# Side-chain changes at the interface of an antibody Fv and a DUF1858 protein

A lone histidine, set among acidic side chains on a largely helical surface, marked the site studied on a bacterial DUF1858 domain-containing protein. The binder was an antibody Fv. All structures and binding effects were computed rather than measured, and they could be mistaken.

Target sequence: MKIQKEMILLDIVEKYPETEDVFHMYDEVAGVCILCSNLFDSLEVVANKYDLDLEKFLQQLNRAIKK

Starting Fv: VH: EVQLVESGGGLVQPGGSLRLSCAASGFDLSDNPMNWVRQAPGKGLEWVGEIKSYLAESTTHYAESVKGRFTISRDDSKNSLYLQMNSLKTEDTAVYYCARKDFRIDYKSNEDYYKDPWGQGTTVTVSS VL: DIVMTQTPLSLSVTPGQPASISCKSSQSLVYIRGDNLLNWVLQKPGQSPQRLIYEASNRDSGVPDRFSGSGSGTDFTLKISRVEAEDVGVYYCMQSGMKLTFGQGTKLEIK

In silico complex, binder last:
């Protein structure tokens, strides 16, 4: 997998702009705009902060970049 | 150019159903989050619901006031967005607009991403 | 959910005078690369809404330069340097960082 749990959100979306849509999908679960306020957090930190399913989140992000 | 045209509104009795359509041109609906927004007579603008892009698995979300009664769908072959409205209430009386979410981080040009016109809307009247 | 609060809700202005409308969001609207996901929308009497300002400060095509947007984070302002009769209508701020949400609107009238 190219996207891993230790990666910083800003780095992910700058390298893979197509992941933006996946992050917004998780905004609904989190109740906040994740990309508005968590840009310098790792994916793992964000998943813990908002009680997200990290494994599923990683799978969906990596699926989006395979096109 | 980007255009959105709503249709399918009309007069319907409480408890009835209507399906609204939004025809899009100038961009692919499946690549973009799409929204329904409504305005009751003399009131402000209210978000109704959304359908996410294909990359976000086309998931849908709804305002609490319409959840369970309204369904958003998309037909890629016609580049059209739909709002199926069931169990209509008088409170659903409004002009309905479809709208694209306006910003994406993968800029192509300002004119391409920031040309999000509002259509004329389609009027739904729910009355005995 | 993000709550958008506009002030004032009604504004009566002498033609040629300035007008200012405030919009405050319950969460920061600063997005990737510093963009603010805040729009200003005008609905003229009997018309559908039309966008005036995107990303807090950028005028849409055809919008007169007497309209200017400013602000960042949670506090935003729309200014009209010289109000004209054609500017009457209801002004909404709208955020697009999450589900679209709108301020309650500011009705601009000429006195």
């Amino acid at each position: 997998m190219k996207i891993q749990k230790e990666m910083i959100l800003l780095d992910i979306v700058e390298k893979y702009p197509e992941t933006e849509d996946v992050f917004h999908m998780y905004d609904e679960v989190a109740g906040v705009c994740i990309l508005c306020s968590n840009l310098f957090d790792s994916l793992e930190v964000v998943a813990n902060k908002y009680d997200l399913d990290l494994e599923k989140f990683l799978q969906q992000l990596n699926r989006a970049i395979k096109k | 150019e980007v255009q959105l045209v709503e249709s399918g509104g009309g007069l319907v009795q409480p408890g009835g159903s209507l399906r609204l359509s939004c025809a899009a041109s100038g961009f692919d609906l499946s690549d973009n989050p799409m929204n329904w927004v409504r305005q009751a007579p003399g009131k402000g603008l209210e978000w109704v619901g959304e359908i996410k892009s294909y990359l976000a698995e086309s998931t849908t979300h709804y305002a609490e006031s319409v959840k369970g009664r309204f369904t958003i769908s998309r037909d890629d072959s016609k580049n059209s967005l739909y709002l199926q409205m069931n169990s209509l209430k008088t409170e659903d009386t409004a002009v309905y607009y479809c709208a694209r979410k306006d910003f994406r981080i993968d800029y192509k040009s300002n004119e391409d991403y920031y040309k999000d016109p509002w259509g004329q809307g389609t009027t739904v009247t729910v009355s005995s | 959910d993000i709550v958008m609060t506009q002030t004032p809700l009604s504004l009566s202005v002498t033609p040629g005078q300035p007008a200012s409308i405030s919009c405050k969001s319950s969460q920061s609207l600063v997005y990737i690369r510093g963009d603010n996901l805040l729009n200003w929308v005008l609905q003229k009497p009997g018309q559908s809404p039309q966008r005036l300002i995107y990303e807090a400060s950028n005028r849409d095509s055809g919008v007169p330069d007497r309209f200017s947007g400013s602000g960042s984070g949670t506090d935003f302002t729309l200014k009209i340097s010289r109000v004209e009769a054609e500017d009457v209508g209801v002004y909404y701020c709208m955020q697009s960082g999450m589900k679209l949400t709108f301020g309650q609107g500011t009705k601009l009238e000429i006195k």

Binder residues carry the prefix HC (heavy chain) or LC (light chain) and are numbered sequentially along each chain; unprefixed residues belong to the target. In the starting model, the histidine, His24, was hydrogen-bonded to LC Tyr31 and, through its backbone, to HC Lys52. Each mutant was made from, and compared with, the best design so far, termed the incumbent.

## 1. HC D31Y

HC D31Y against the incumbent was a tie in predicted binding. Aspartate and tyrosine alike only grazed Asp21 from this CDR-H1 position, so the ring apparently found little to rest on. The change was dropped.

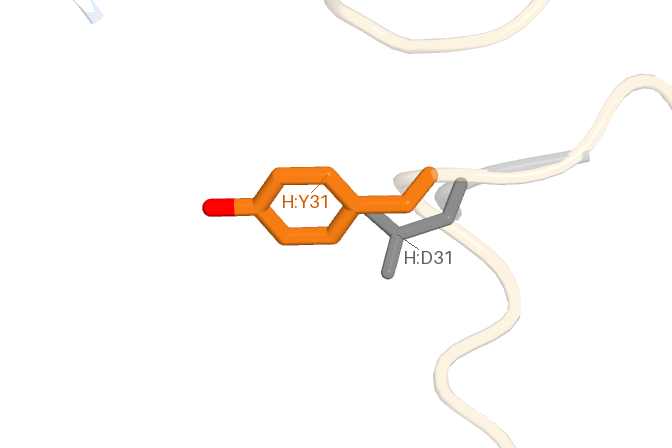
HC D31Y, with the old side chain gray and the new orange; target residues, blue in other close-ups, are too distant to be drawn. The close-ups each come from a single predicted structure, whose polar contacts are dashed; the discussion ignores those that don't recur across predictions.

## 2. LC R33Q

In essence, LC R33Q moved predicted binding in neither direction. The CDR-L1 arginine had only brushed Glu14, and glutamine made no lasting contact, suggesting that the positive charge contributed little. The incumbent stood.

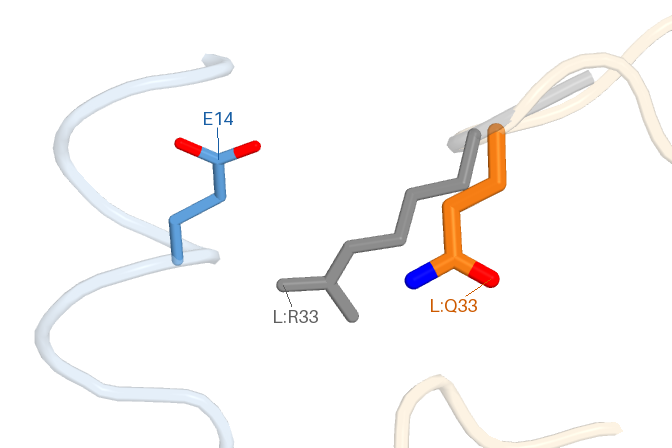
LC R33Q beside target Glu14.

## 3. LC G97L

The modelled interaction of the LC G97L mutant gained strength over the incumbent. The CDR-L3 glycine had scarcely reached His24, Asp27 and Cys33, whereas leucine packed against Cys33 and Cys36. Covering these fairly nonpolar residues probably outweighed the packing lost between HC Ile105 and Val13 and between LC Tyr31 and Leu35. The change was carried forward.

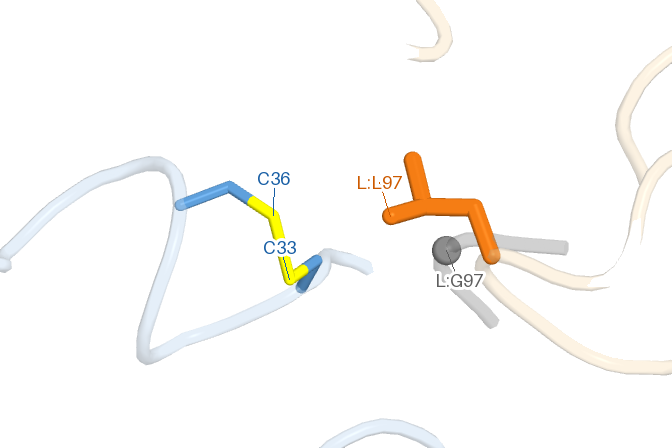
LC G97L with target Cys33 and Cys36.

## 4. HC Y107K

HC Y107K merited attention because it left predicted binding about the same. The CDR-H3 tyrosine had rested on Pro17 and Glu18, while lysine found no stable partner. A backbone hydrogen bond gained between HC Ile105 and Glu20 may have compensated. Tyrosine was retained.

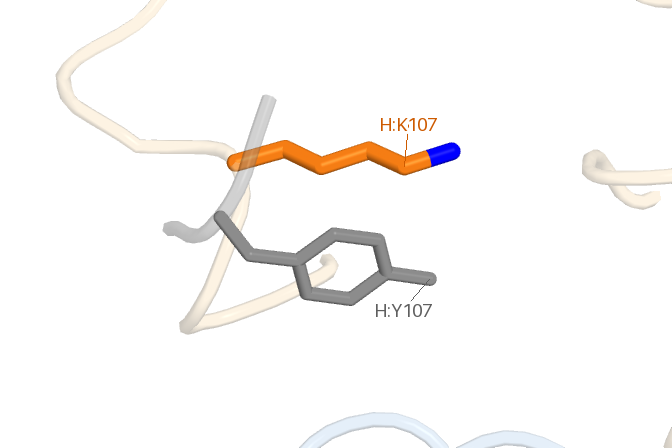
HC Y107K, with the old binder laid onto the new pose and no target residue near enough to draw.

## 5. LC I32R and LC M98K

For LC I32R with LC M98K, the predicted consequence was much poorer binding. LC Ile32 in CDR-L1 had lain against Leu35 and Leu39, and LC Met98 in CDR-L3 against Asp27 and Val32. The mutant could not be placed reliably on the target and was discarded. Burying charges against mostly hydrophobic partners was a plausible cause, although neither change was tested alone.

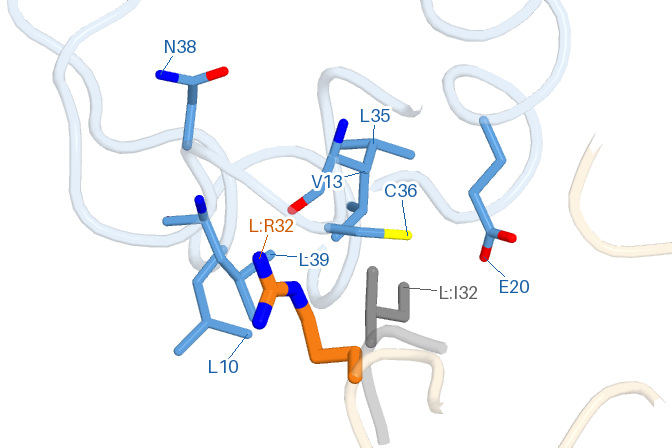
LC I32R, with the mutant laid onto the earlier pose, near target residues including Val13, Leu35 and Leu39.

## 6. HC E50K and HC F103S

HC E50K with HC F103S, set against the incumbent, left the incumbent a large predicted advantage. HC Glu50 in CDR-H2 had sat near the like-charged Glu28, and HC Phe103 in CDR-H3 had packed against His24. Lysine might have been expected to relieve the repulsion, yet no dependable pose emerged. The loss could not be assigned to either change, and both were dropped.

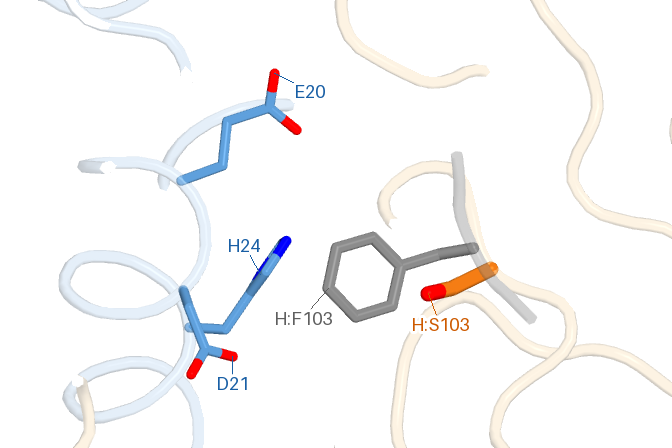
HC F103S with target Glu20, Asp21 and His24.

## 7. HC D106Y

Put simply, HC D106Y pushed predicted binding upward. The CDR-H3 aspartate had made no persistent contact, but tyrosine lay across Val13, Glu14, Pro17 and Glu20. It formed a backbone hydrogen bond to Glu20, as did its neighbours HC Ile105 and HC Tyr107. Exchanging a negative charge for a broad ring probably suited this acidic patch and helped seat the loop. The mutant became the incumbent.

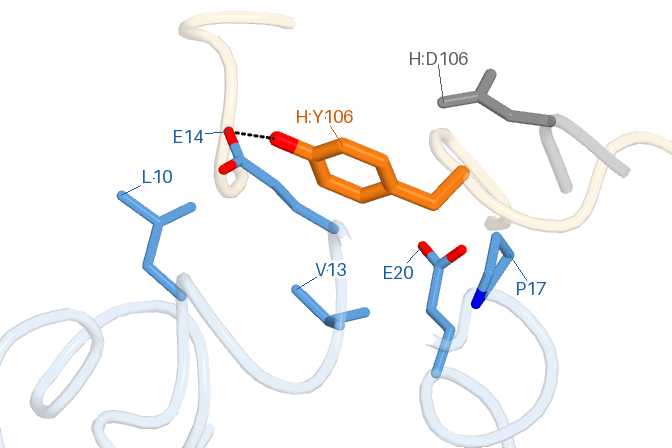
HC D106Y with target Leu10, Val13, Glu14, Pro17 and Glu20.

## 8. HC L55A

The HC L55A mutant kept the computed binding strength of the incumbent. Leucine in CDR-H2 had touched Glu18, Asp21 and Ala64, whereas alanine reached only Glu18. The longer side chain seemed dispensable, perhaps because HC Tyr107 took up packing against Asp21. Leucine nevertheless stayed.

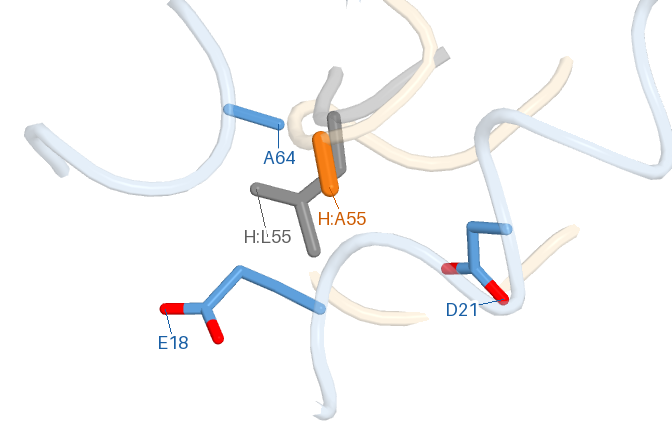
HC L55A with target Glu18, Asp21 and Ala64.

## 9. LC Y31L

LC Y31L was of interest because it severely impaired predicted binding. The CDR-L1 tyrosine had hydrogen-bonded to Glu20 and His24 while lying against His24, Cys33 and Cys36. With leucine, the model settled on no trustworthy pose, and the change was rejected. The site probably required the flat ring, the hydroxyl or both.

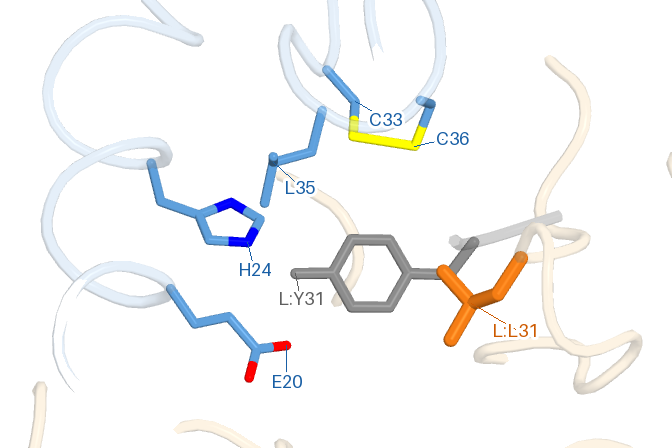
LC Y31L, with the mutant laid onto the earlier pose, near target Glu20, His24, Cys33, Leu35 and Cys36.

## 10. HC F103V

In the case of HC F103V, predicted binding held. Phenylalanine had rested on His24, while valine only skimmed His24 and Glu20, so the ring appeared inessential. This did not resolve the earlier double mutant, since serine is smaller and more polar than valine. The incumbent remained.

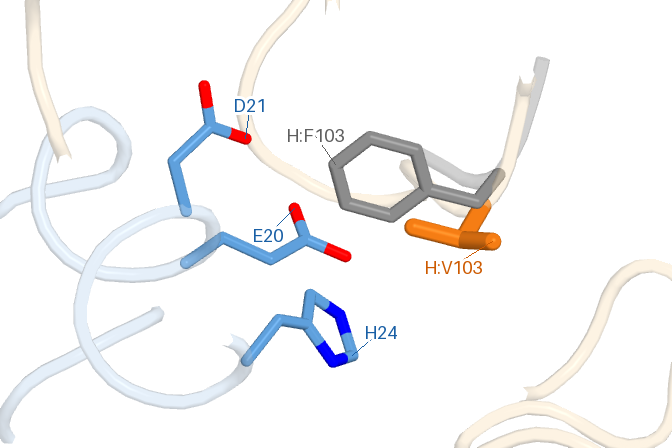
HC F103V with target Glu20, Asp21 and His24.

## 11. HC L55G

Between HC L55G and the incumbent, predicted binding heavily favored the incumbent. Glycine gave up the leucine's contacts with Glu18, Asp21 and Ala64, and its neighbours shifted. HC Ser53 lost its hydrogen bond to Asp21, HC Ala56 left Asp21 and Met25, and HC Tyr54 met Val22 and Met25. Because alanine had been tolerated, the likely cause was glycine's flexibility or the loss of the last side-chain carbon. The change was dropped.

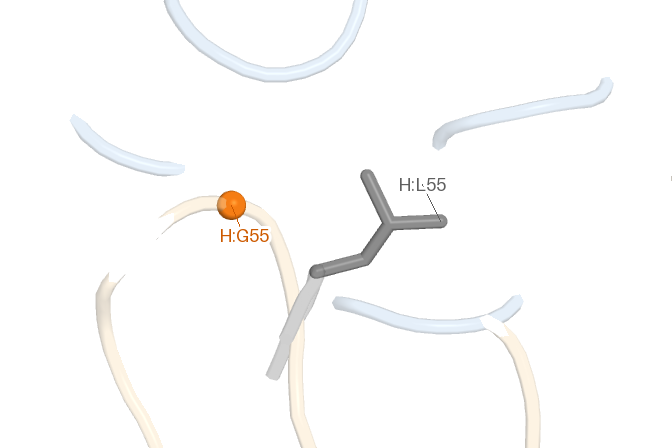
HC L55G, with the old binder laid onto the new pose and no target residue within drawing range.

## 12. HC E57G

In short, HC E57G drove predicted binding sharply downward. This CDR-H2 glutamate had formed a salt bridge with Arg63, hydrogen-bonded to Gln60 and packed against Met25 and Gln60. Glycine preserved none of this. The carboxylate, which was retained, apparently anchored the loop at a basic spot in an otherwise acidic site.

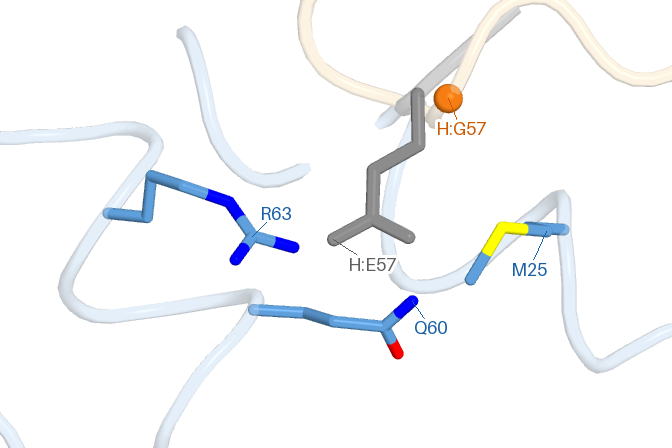
HC E57G with target Met25, Gln60 and Arg63.

## 13. HC P33Y and HC N110D

The mutant carrying HC P33Y and HC N110D made a stronger predicted interaction than the incumbent. Proline in CDR-H1 had lacked a steady contact, whereas tyrosine hydrogen-bonded to the Asp21 backbone and packed against Asp21 and His24. Hydrogen bonds also appeared from HC Lys52 to the His24 backbone and from framework HC His61 to Glu28. HC position 110, in CDR-H3, had no lasting target contact before or after. The contacts therefore pointed to the tyrosine, but its effect was not isolated, and both changes were carried forward.

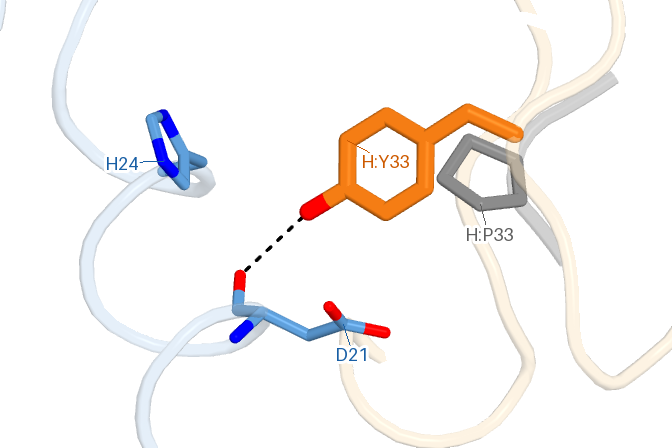
HC P33Y with target Asp21 and His24.

## 14. HC S53G

HC S53G deserved note because it weakened predicted binding. The CDR-H2 serine had hydrogen-bonded to Asp21, and glycine offered no replacement. HC Tyr33 gained a hydrogen bond to Asp21 but lost its packing against His24, and HC Lys52 released the His24 backbone. The small hydroxyl may thus have helped position nearby residues too. Serine was kept.

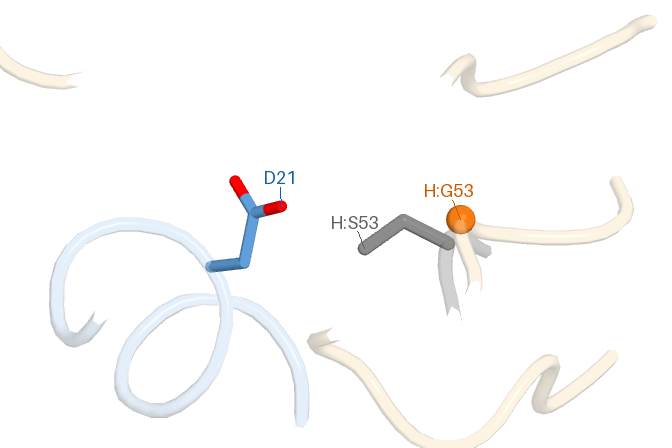
HC S53G beside target Asp21.

## 15. HC A56N and HC I105Y

With HC A56N and HC I105Y, predicted binding worsened greatly. Asparagine in CDR-H2 kept the alanine's packing against Asp21 and Met25 and added a hydrogen bond to the Asp21 backbone. Tyrosine in CDR-H3 traded the isoleucine's backbone hydrogen bond to Glu20 for packing against Glu20 and His24. HC Tyr33, HC Leu55 and LC Tyr31 each lost some packing, perhaps through crowding, but the contacts did not readily explain so large a decline. Neither change was kept.

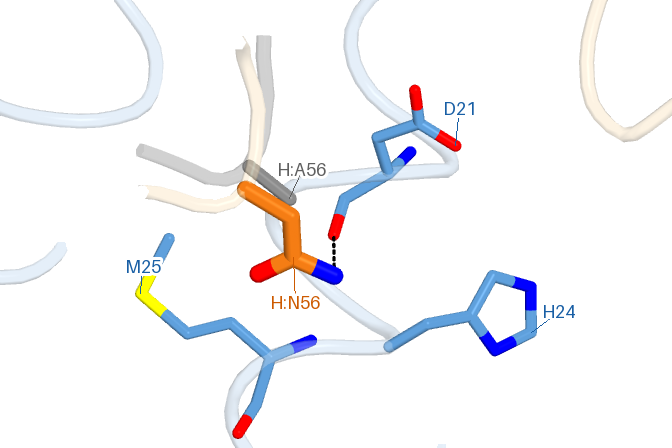
HC A56N with target Asp21, His24 and Met25.

## 16. HC S53K and HC I105K

HC S53K with HC I105K, compared with the incumbent, stood at a large disadvantage in predicted binding. HC Lys53 lost the serine's hydrogen bond to Asp21, while HC Lys105 formed a salt bridge with Asp21 in place of the backbone bond to Glu20. HC Leu55 also came away from Glu18 and Asp21. Loss of the serine probably contributed, as with glycine, although the share of each change was unknown. The incumbent stood.

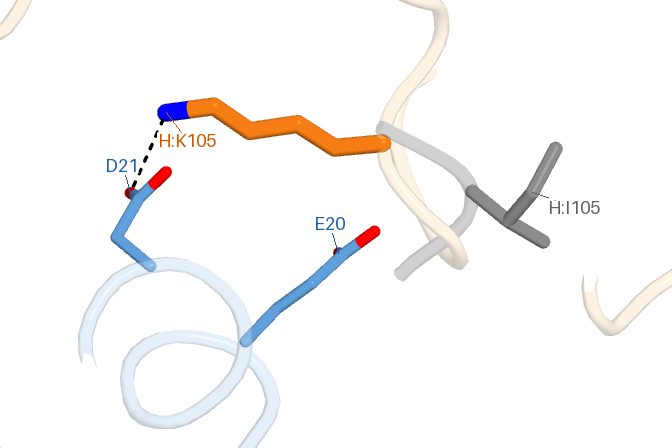
HC I105K with target Glu20 and Asp21.

## The resulting design and the preferences of the site

The best design overall was mutant 13, which carried LC G97L, HC D106Y, HC P33Y and HC N110D. It was predicted to bind far better than the starting Fv, and its interface was modelled with confidence.

Final Fv: VH: EVQLVESGGGLVQPGGSLRLSCAASGFDLSDNYMNWVRQAPGKGLEWVGEIKSYLAESTTHYAESVKGRFTISRDDSKNSLYLQMNSLKTEDTAVYYCARKDFRIYYKSDEDYYKDPWGQGTTVTVSS VL: DIVMTQTPLSLSVTPGQPASISCKSSQSLVYIRGDNLLNWVLQKPGQSPQRLIYEASNRDSGVPDRFSGSGSGTDFTLKISRVEAEDVGVYYCMQSLMKLTFGQGTKLEIK

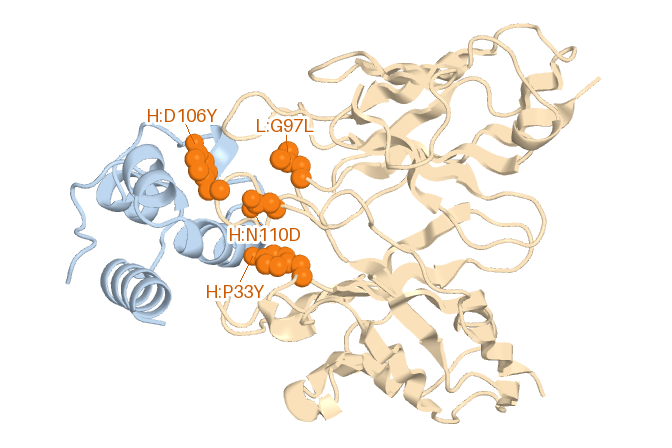
The final complex, with the target pale blue, the binder pale orange and the side chains that differ from the start as orange spheres.

The predictions favored tyrosines around the histidine and the adjoining acidic stretch: LC Tyr31 at Glu20 and His24, HC Tyr106 across Val13, Glu14 and Pro17, and, less certainly, HC Tyr33 at Asp21. In CDR-H2 they favored a small hydrogen-bond donor at HC 53, an acid facing Arg63 at HC 57, and at least a methyl group at HC 55. The nonpolar patch suited leucine at LC 97 and, on paired evidence only, hydrophobic residues at LC 32 and LC 98. The salt bridges from HC Lys52 to Glu28 and from HC Arg104 to Asp21 were present in the starting and final models, but went untested.

HC 31, HC 103, HC 107 and LC 33 each tolerated a substitution. The predictions disfavored glycine at HC 53, HC 55 and HC 57, leucine at LC 31, and joint enlargement of HC 56 and HC 105. Despite the acidity of the site, no mutant that introduced lysine or arginine improved predicted binding, and the models leaned instead toward close packing and well-placed hydrogen bonds.